Editing a minibinder against a bacterial cupredoxin domain

The target was a cupredoxin domain-containing protein from an Alphaproteobacteria bacterium.

Its sequence was: MNNWKACMMAAVAAAGVVSGAKGAEVAVDQKDLKFVPDVVTLKAGDSIRFTDTDRIAHDVTIDSPGGASEDKGMAEYNQHIVVKFDKAGAYQAHCRIHPQMHMTIMVRP

The starting binder, a minibinder of 66 residues, was: MSEEDARELRRLIRLLERRARRSPRYREPYEYLIRWMKSKAARGKDLRKVIDNGYLFLRQALKAEQ

In silico complex, binder last:
């Protein structure tokens, strides 16, 4: 007679997508000095909600395909910044105070 | 606004400024943080939280520069 064994708990993180009349909103965390996830694919008109889940403040700066760079500001713990992407292209996001923090954002038409 | 916190913030900013000059590879992150801290102080925001972020940044920067 086999005894039951303790099963490993699998934590399934559900990514929250908020959909309205326009675009979807994709969640990205600033966690452990990283963007999580650090690669996302969007459609033109979608947004990213960046949430600082680190105890340290983090910046969101968006680098556009044309070379423009726009500082969206600092988020502190539990604050968020929402960025909408209306034009297709390959974007980067990075933190100005933690240079190792960067991600790729692919926006499709 | 606490005078103790203001003095501590000024000391921390001077330390970060000195580190920016000694760390040319990482100077821009330091300078951005310093500007943010000064802006928060000028607006009378919670100086204790600003100071705590400065120390956390410094700890991370020291590790990265090894």
């Amino acid at each position: 007679m086999n005894n039951w064994k303790a099963c490993m708990m699998a934590a399934v993180a559900a990514a929250g997508v908020v959909s309205g009349a326009k675009g979807a909103e994709v969640a990205v965390d600033q966690k452990d000095l990283k963007f999580v996830p650090d690669v996302v694919t969007l459609k033109a008109g979608d947004s990213i909600r960046f949430t600082d889940t680190d105890r340290i403040a983090h910046d969101v700066t968006i680098d556009s395909p044309g070379g423009a760079s726009e500082d969206k500001g600092m988020a502190e713990y539990n604050q968020h910044i929402v960025v909408k992407f209306d034009k297709a292209g390959a974007y980067q996001a990075h933190c100005r105070i933690h240079p190792q923090m960067h991600m790729t954002i692919m926006v499709r038409p | 606004m606490s005078e103790e916190d203001a003095r501590e913030l000024r000391r921390l900013i001077r330390l970060l400024e000195r580190r920016a000059r000694r760390s040319p590879r990482y100077r821009e992150p330091y300078e951005y943080l310093i500007r943010w801290m000064k802006s928060k102080a000028a607006r009378g925001k919670d100086l204790r939280k600003v100071i705590d972020n400065g120390y956390l940044f410094l700890r991370q920067a020291l590790k990265a520069e090894q």

The site on the target combined strand residues D59, D71, G73 and M74 with loop residues L33, R55, I56, A57, E76, R96, I97, H98 and P99. The binder faced it with its second and third helices. All the structures and outcomes described here came from computer predictions, and none was measured in an experiment. At each step a script made one edit to the working design, the best so far, and the result was compared with that design.

The first step was K49S, in the binder's third helix, where the lysine had no consistent contact with the target. The edited design ranked higher, and became the working design. S49 formed a hydrogen bond to target E76, probably because its short side chain held a hydroxyl where the carboxylate could reach it.

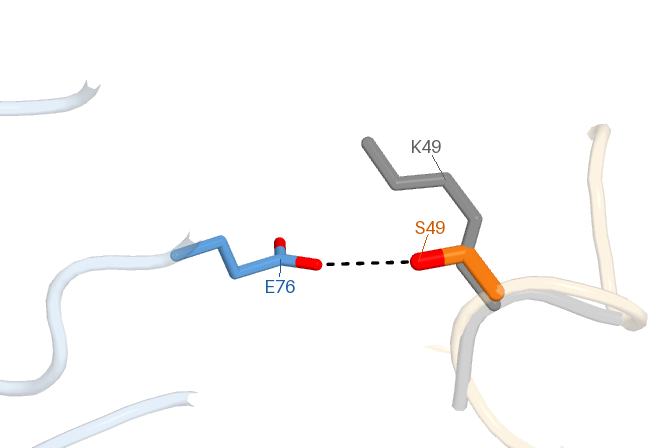
K49S is shown near target E76, with the old side chain in gray, the new one in orange and target residues in blue. Each close-up shows one of several predicted models, with close polar atoms joined by dashes; only those that persist from model to model count as bonds in the text.

Next came F57P in the same helix, replacing a phenylalanine that rested against target I97. This was far inferior by the score, and no reliable binding pose was predicted. Proline removed the aromatic ring and cannot donate a backbone hydrogen bond, so lost packing and a distorted helix could both have contributed.

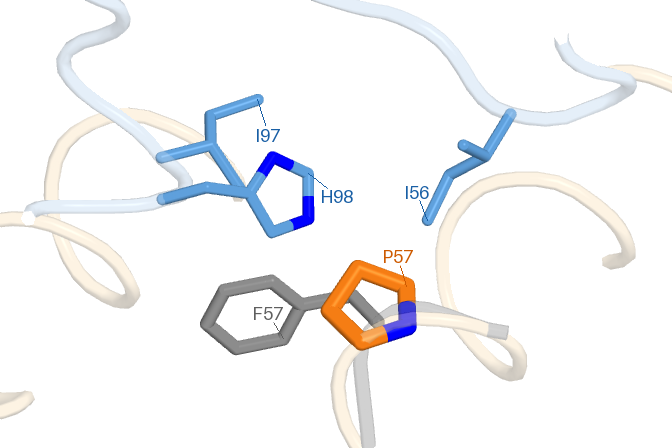
F57P is shown with target I56, I97 and H98.

N53A changed a third-helix asparagine that lay against target A57 and hydrogen-bonded to its backbone. The design ranked much lower. Alanine kept no lasting contact with the target. Although it suits a helix, it presumably lacked both the reach and the polar group to engage that loop.

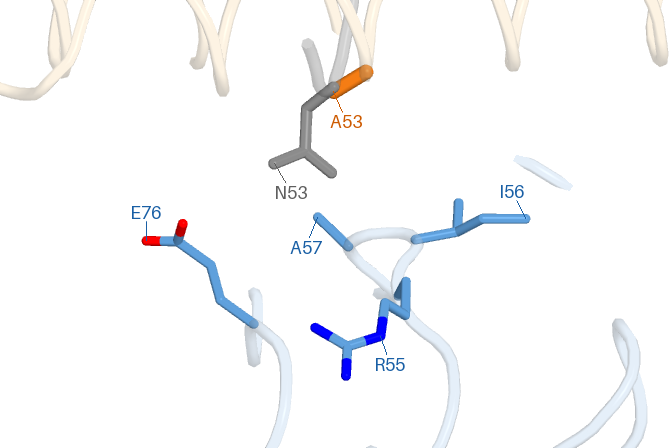
N53A is shown with target R55, I56, A57 and E76.

In the second helix, L33M replaced a binder leucine that touched target I97. The result was superior by the score, and the edit joined K49S in the working design. M33 touched the same isoleucine, while binder N53 gained a hydrogen bond to target E76. The flexible methionine may have let the helices settle a little differently against the site.

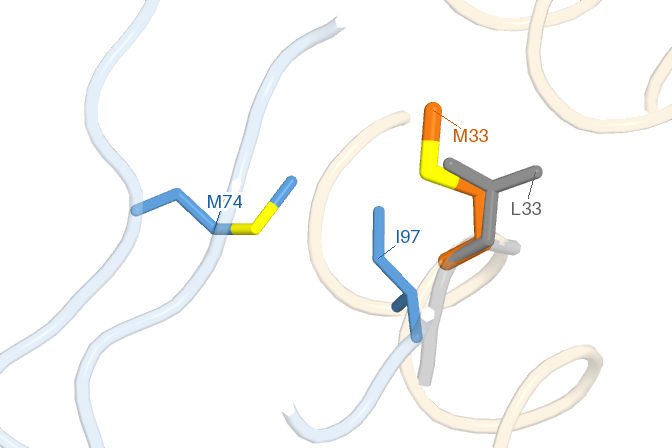
The binder edit L33M is shown with target M74 and I97.

N53L followed, at an asparagine that now hydrogen-bonded to both target E76 and the backbone of target A57. It ranked lower. Leucine packed against target I56 and E76, and binder W36 and K40 picked up packing on target A57 and E76, respectively. However, both asparagine hydrogen bonds vanished, as did the one from binder S49 and the packing of binder Y32 on target D59. The extra nonpolar contact apparently could not repay the loss of polar partners.

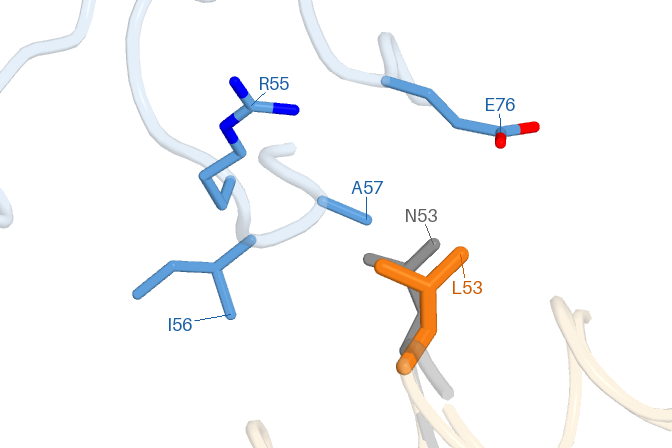
N53L is shown with target R55, I56, A57 and E76.

Y26F removed the hydroxyl from a binder loop tyrosine that leaned on target P99. The ranking was essentially unchanged, so the working design kept its tyrosine. Phenylalanine had no persistent target contact, suggesting that the touch on P99 contributed little.

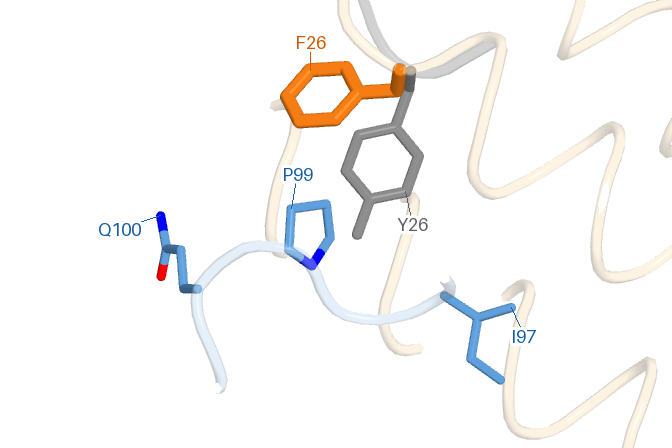
Y26F is shown with target I97, P99 and Q100.

With E28W, the step moved to a second-helix glutamate that formed a salt bridge with target R96. By the score, the new design was inferior. Tryptophan only grazed the arginine, and binder Y32 stopped packing on target D59. An aromatic ring can stack against arginine, but here it seemed a poor substitute for an opposite charge.

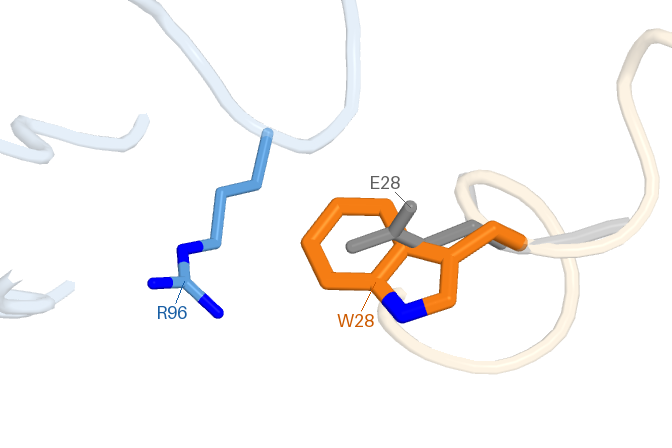
E28W is shown with target R96.

Y32L edited a second-helix tyrosine that hydrogen-bonded to target D59 and D71 and packed against both, along with M74, R96 and I97. This design ranked far below the working design. Leucine retained only the packing on R96 and I97. The tyrosine had probably done two jobs, covering a broad surface with its ring while delivering a hydroxyl to the acidic pair.

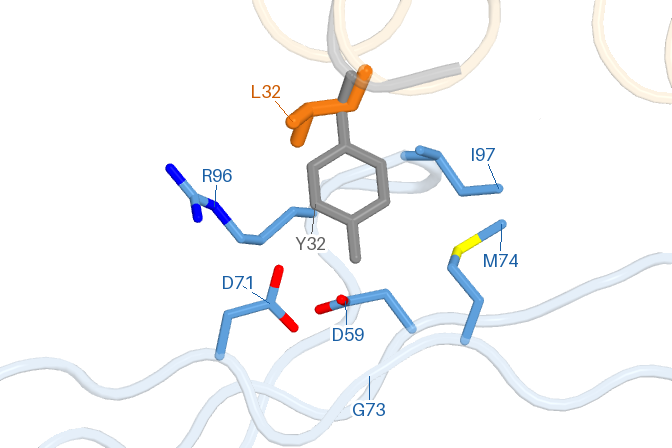
Y32L is shown with target D59, D71, G73, M74, R96 and I97.

One turn along the helix, W36M replaced a tryptophan lying over target M74 and E76. The outcome was greatly inferior by the score, and the prediction gave no dependable pose. Methionine is hydrophobic too, but its slender chain likely could not stand in for a broad, rigid ring system.

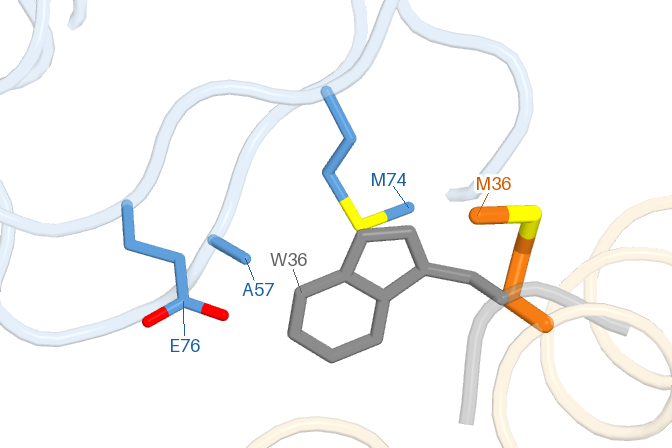
W36M is shown with target A57, M74 and E76.

Y26S returned to the loop tyrosine beside target P99, this time removing the ring. It ranked about level, and was not adopted. Serine made no regular target contact, and binder Y32 again lost its packing on target D59. Neither contact appeared to matter much, which also made that loss at D59 an unlikely explanation for the E28W result.

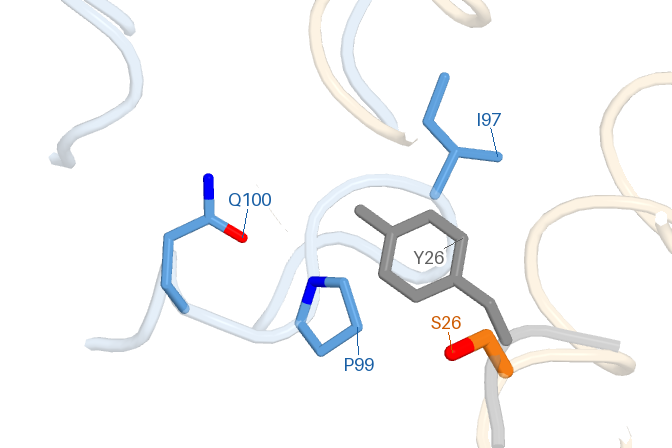
Y26S is shown with target I97, P99 and Q100.

W36R put a positive charge in place of the tryptophan that covered target M74 and E76. The design fell far lower in rank, with no trustworthy pose. Arginine might in principle have paired with E76, but taken with the methionine result, this pointed to a need for the tryptophan's shape and aromatic surface.

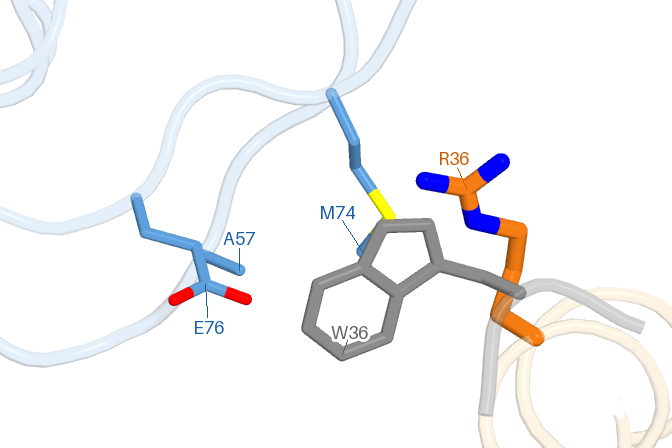
W36R is shown with target A57, M74 and E76.

Further along the second helix, K40Y replaced a lysine that made a salt bridge to target E76. It was inferior by the score. Tyrosine both hydrogen-bonded to E76 and packed against it, yet this neutral pairing seemed to be worth less than the charged one.

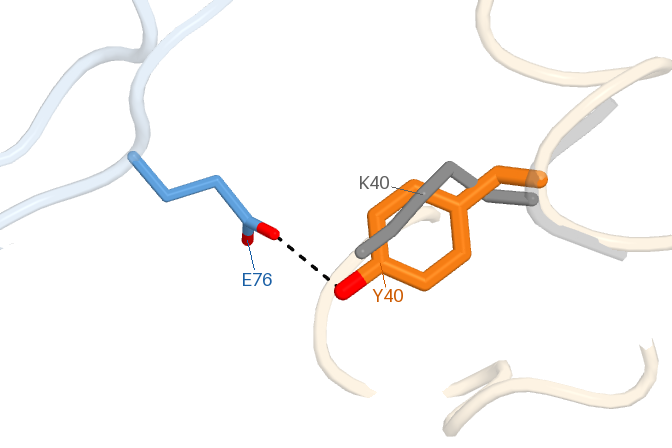
K40Y is shown with target E76.

S49E then changed the third-helix serine that hydrogen-bonded to target E76. The working design ranked higher than this variant and stayed in place. The new glutamate put a negative charge close to E76, probably trading an attraction for a repulsion. Since lysine had also ranked below serine here, charge alone did not account for the preference.

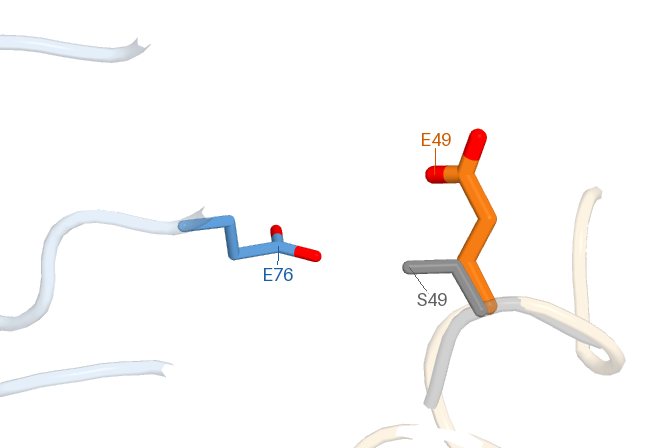
S49E is shown with target E76.

Q60D altered a third-helix glutamine that touched target L33. The score placed this design as superior, and the edit was carried forward with K49S and L33M. D60 kept the contact with target L33, and also packed against target H98 and hydrogen-bonded to it. Elsewhere, binder W36 gained packing on target A57 and binder L56 on target R55, while binder N53 lost its bond to target E76. The short carboxylate seemed well placed for the histidine, although the other shifts may have shared in the gain.

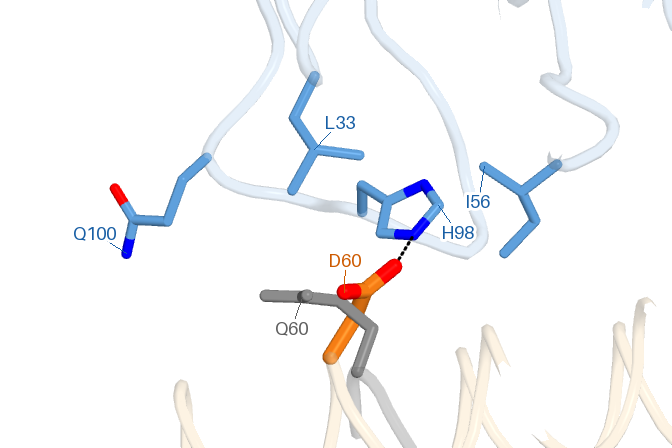
Q60D is shown with target L33, I56, H98 and Q100.

L56I rearranged the branching of a third-helix leucine that now lay against target R55 and I56. This ranked lower. The binder's new isoleucine still met target I56 but missed R55. Branching closer to the backbone likely cost it some reach, and isoleucine also favors helices less than leucine does.

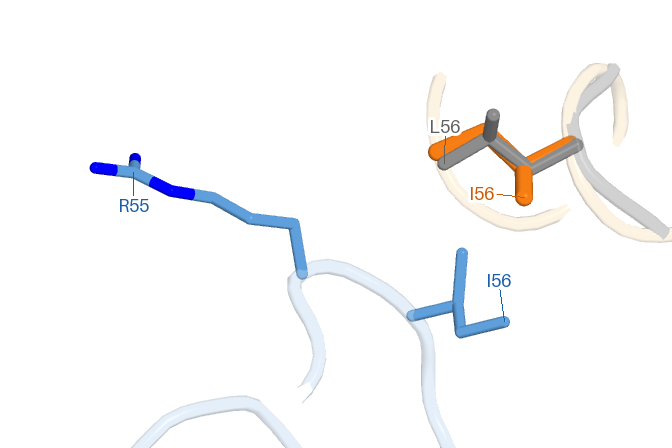
The binder edit L56I is shown with target R55 and I56.

K40Y was tried on the updated working design, where the lysine still formed its salt bridge with target E76. Once more it was inferior by the score. This time tyrosine held no stable target contact, and binder L56 lost its packing on target R55. The missing salt bridge was common to both attempts, making it the likeliest cause.

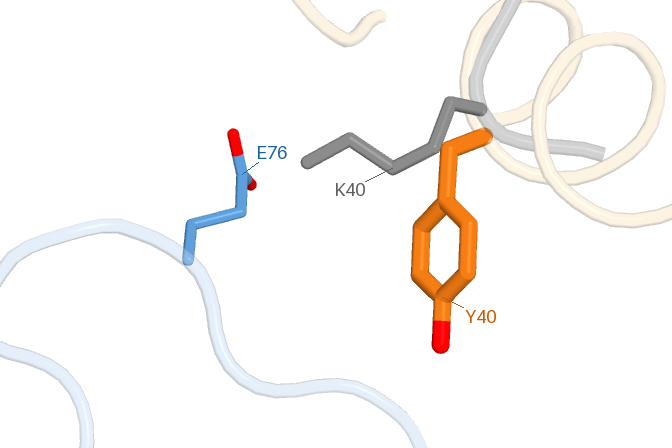
K40Y is shown with target E76.

R35L replaced a second-helix arginine whose positive charge sat near that of target R96. The two designs were about equal by the score, and the arginine stayed. Leucine removed the like-charge pairing but found no lasting contact of its own. Any repulsion had perhaps been weak, as it often is between flexible side chains in water.

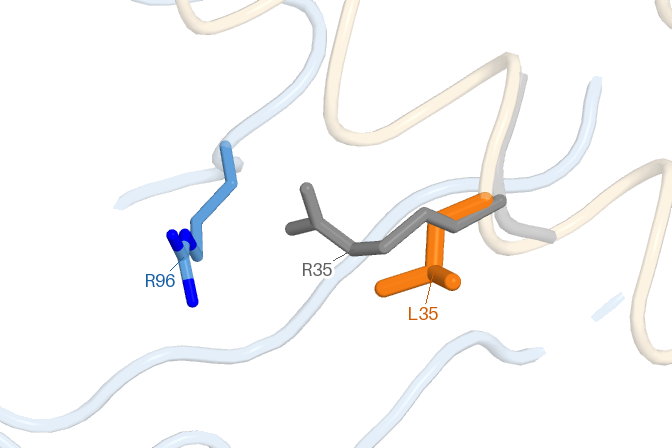
R35L is shown with target R96.

N53Q lengthened the third-helix asparagine that hydrogen-bonded to the backbone of target A57. The rank barely moved, and the edit was left out. Glutamine kept that bond, added another to the backbone of target R55 and packed on target I56. The added contacts brought no evident benefit, but the contrast with alanine and leucine suggested that an amide able to bond to this loop was what counted.

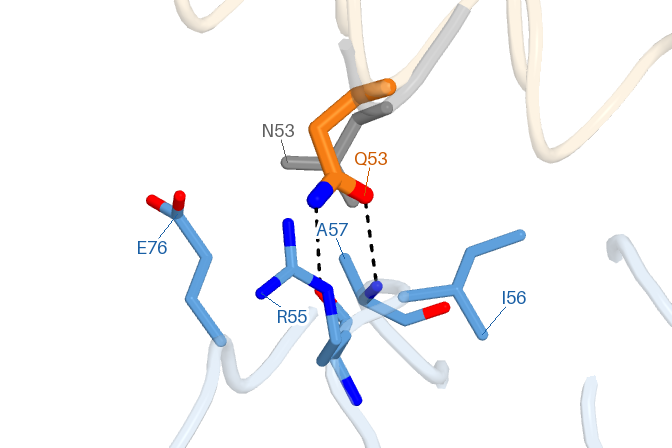
N53Q is shown with target R55, I56, A57 and E76.

The best design overall was therefore K49S+L33M+Q60D. It ranked far higher than the starting design, and its interface was predicted with confidence.

Its sequence was: MSEEDARELRRLIRLLERRARRSPRYREPYEYMIRWMKSKAARGKDLRSVIDNGYLFLRDALKAEQ

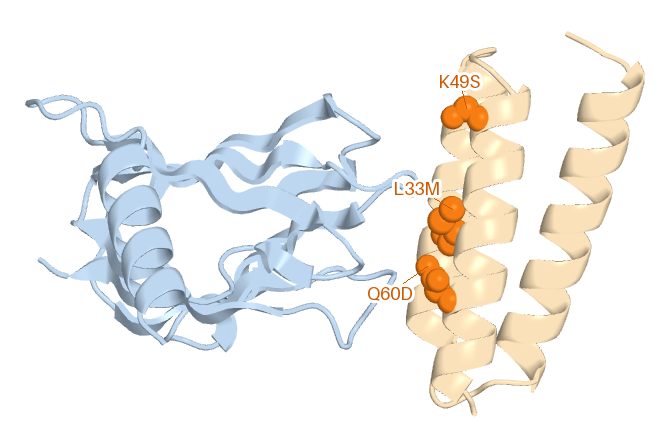
The whole final complex is shown with the target in pale blue, the binder in pale orange and the side chains that differ from the start as orange spheres.

For this target, the predictions favored an interface built around binder positions 32, 36 and 53. Position 32 was best served by tyrosine, with its ring on target M74, R96 and I97 and its hydroxyl at D59 and D71. Position 36 called for tryptophan over target A57, M74 and E76, and position 53 for an amide bonding to the backbone of target A57. Binder F57 on target I97 was also worth keeping, though its only test was proline, which could not separate packing from helix damage.

Around that center, the predictions favored binder E28 opposite target R96, binder K40 opposite target E76, and binder D60 at target H98. They preferred methionine at binder position 33 against target I97, and leucine at 56 against target R55 and I56. Serine did best at 49, although its bond to target E76 was not among the final design's steady contacts. Binder positions 26 and 35 tolerated the changes tried. The things to avoid, by these predictions, were proline within the third helix, loss of the central aromatic rings, a nonpolar residue at 53, an acid at 49 beside target E76, and aromatic side chains in place of either salt bridge.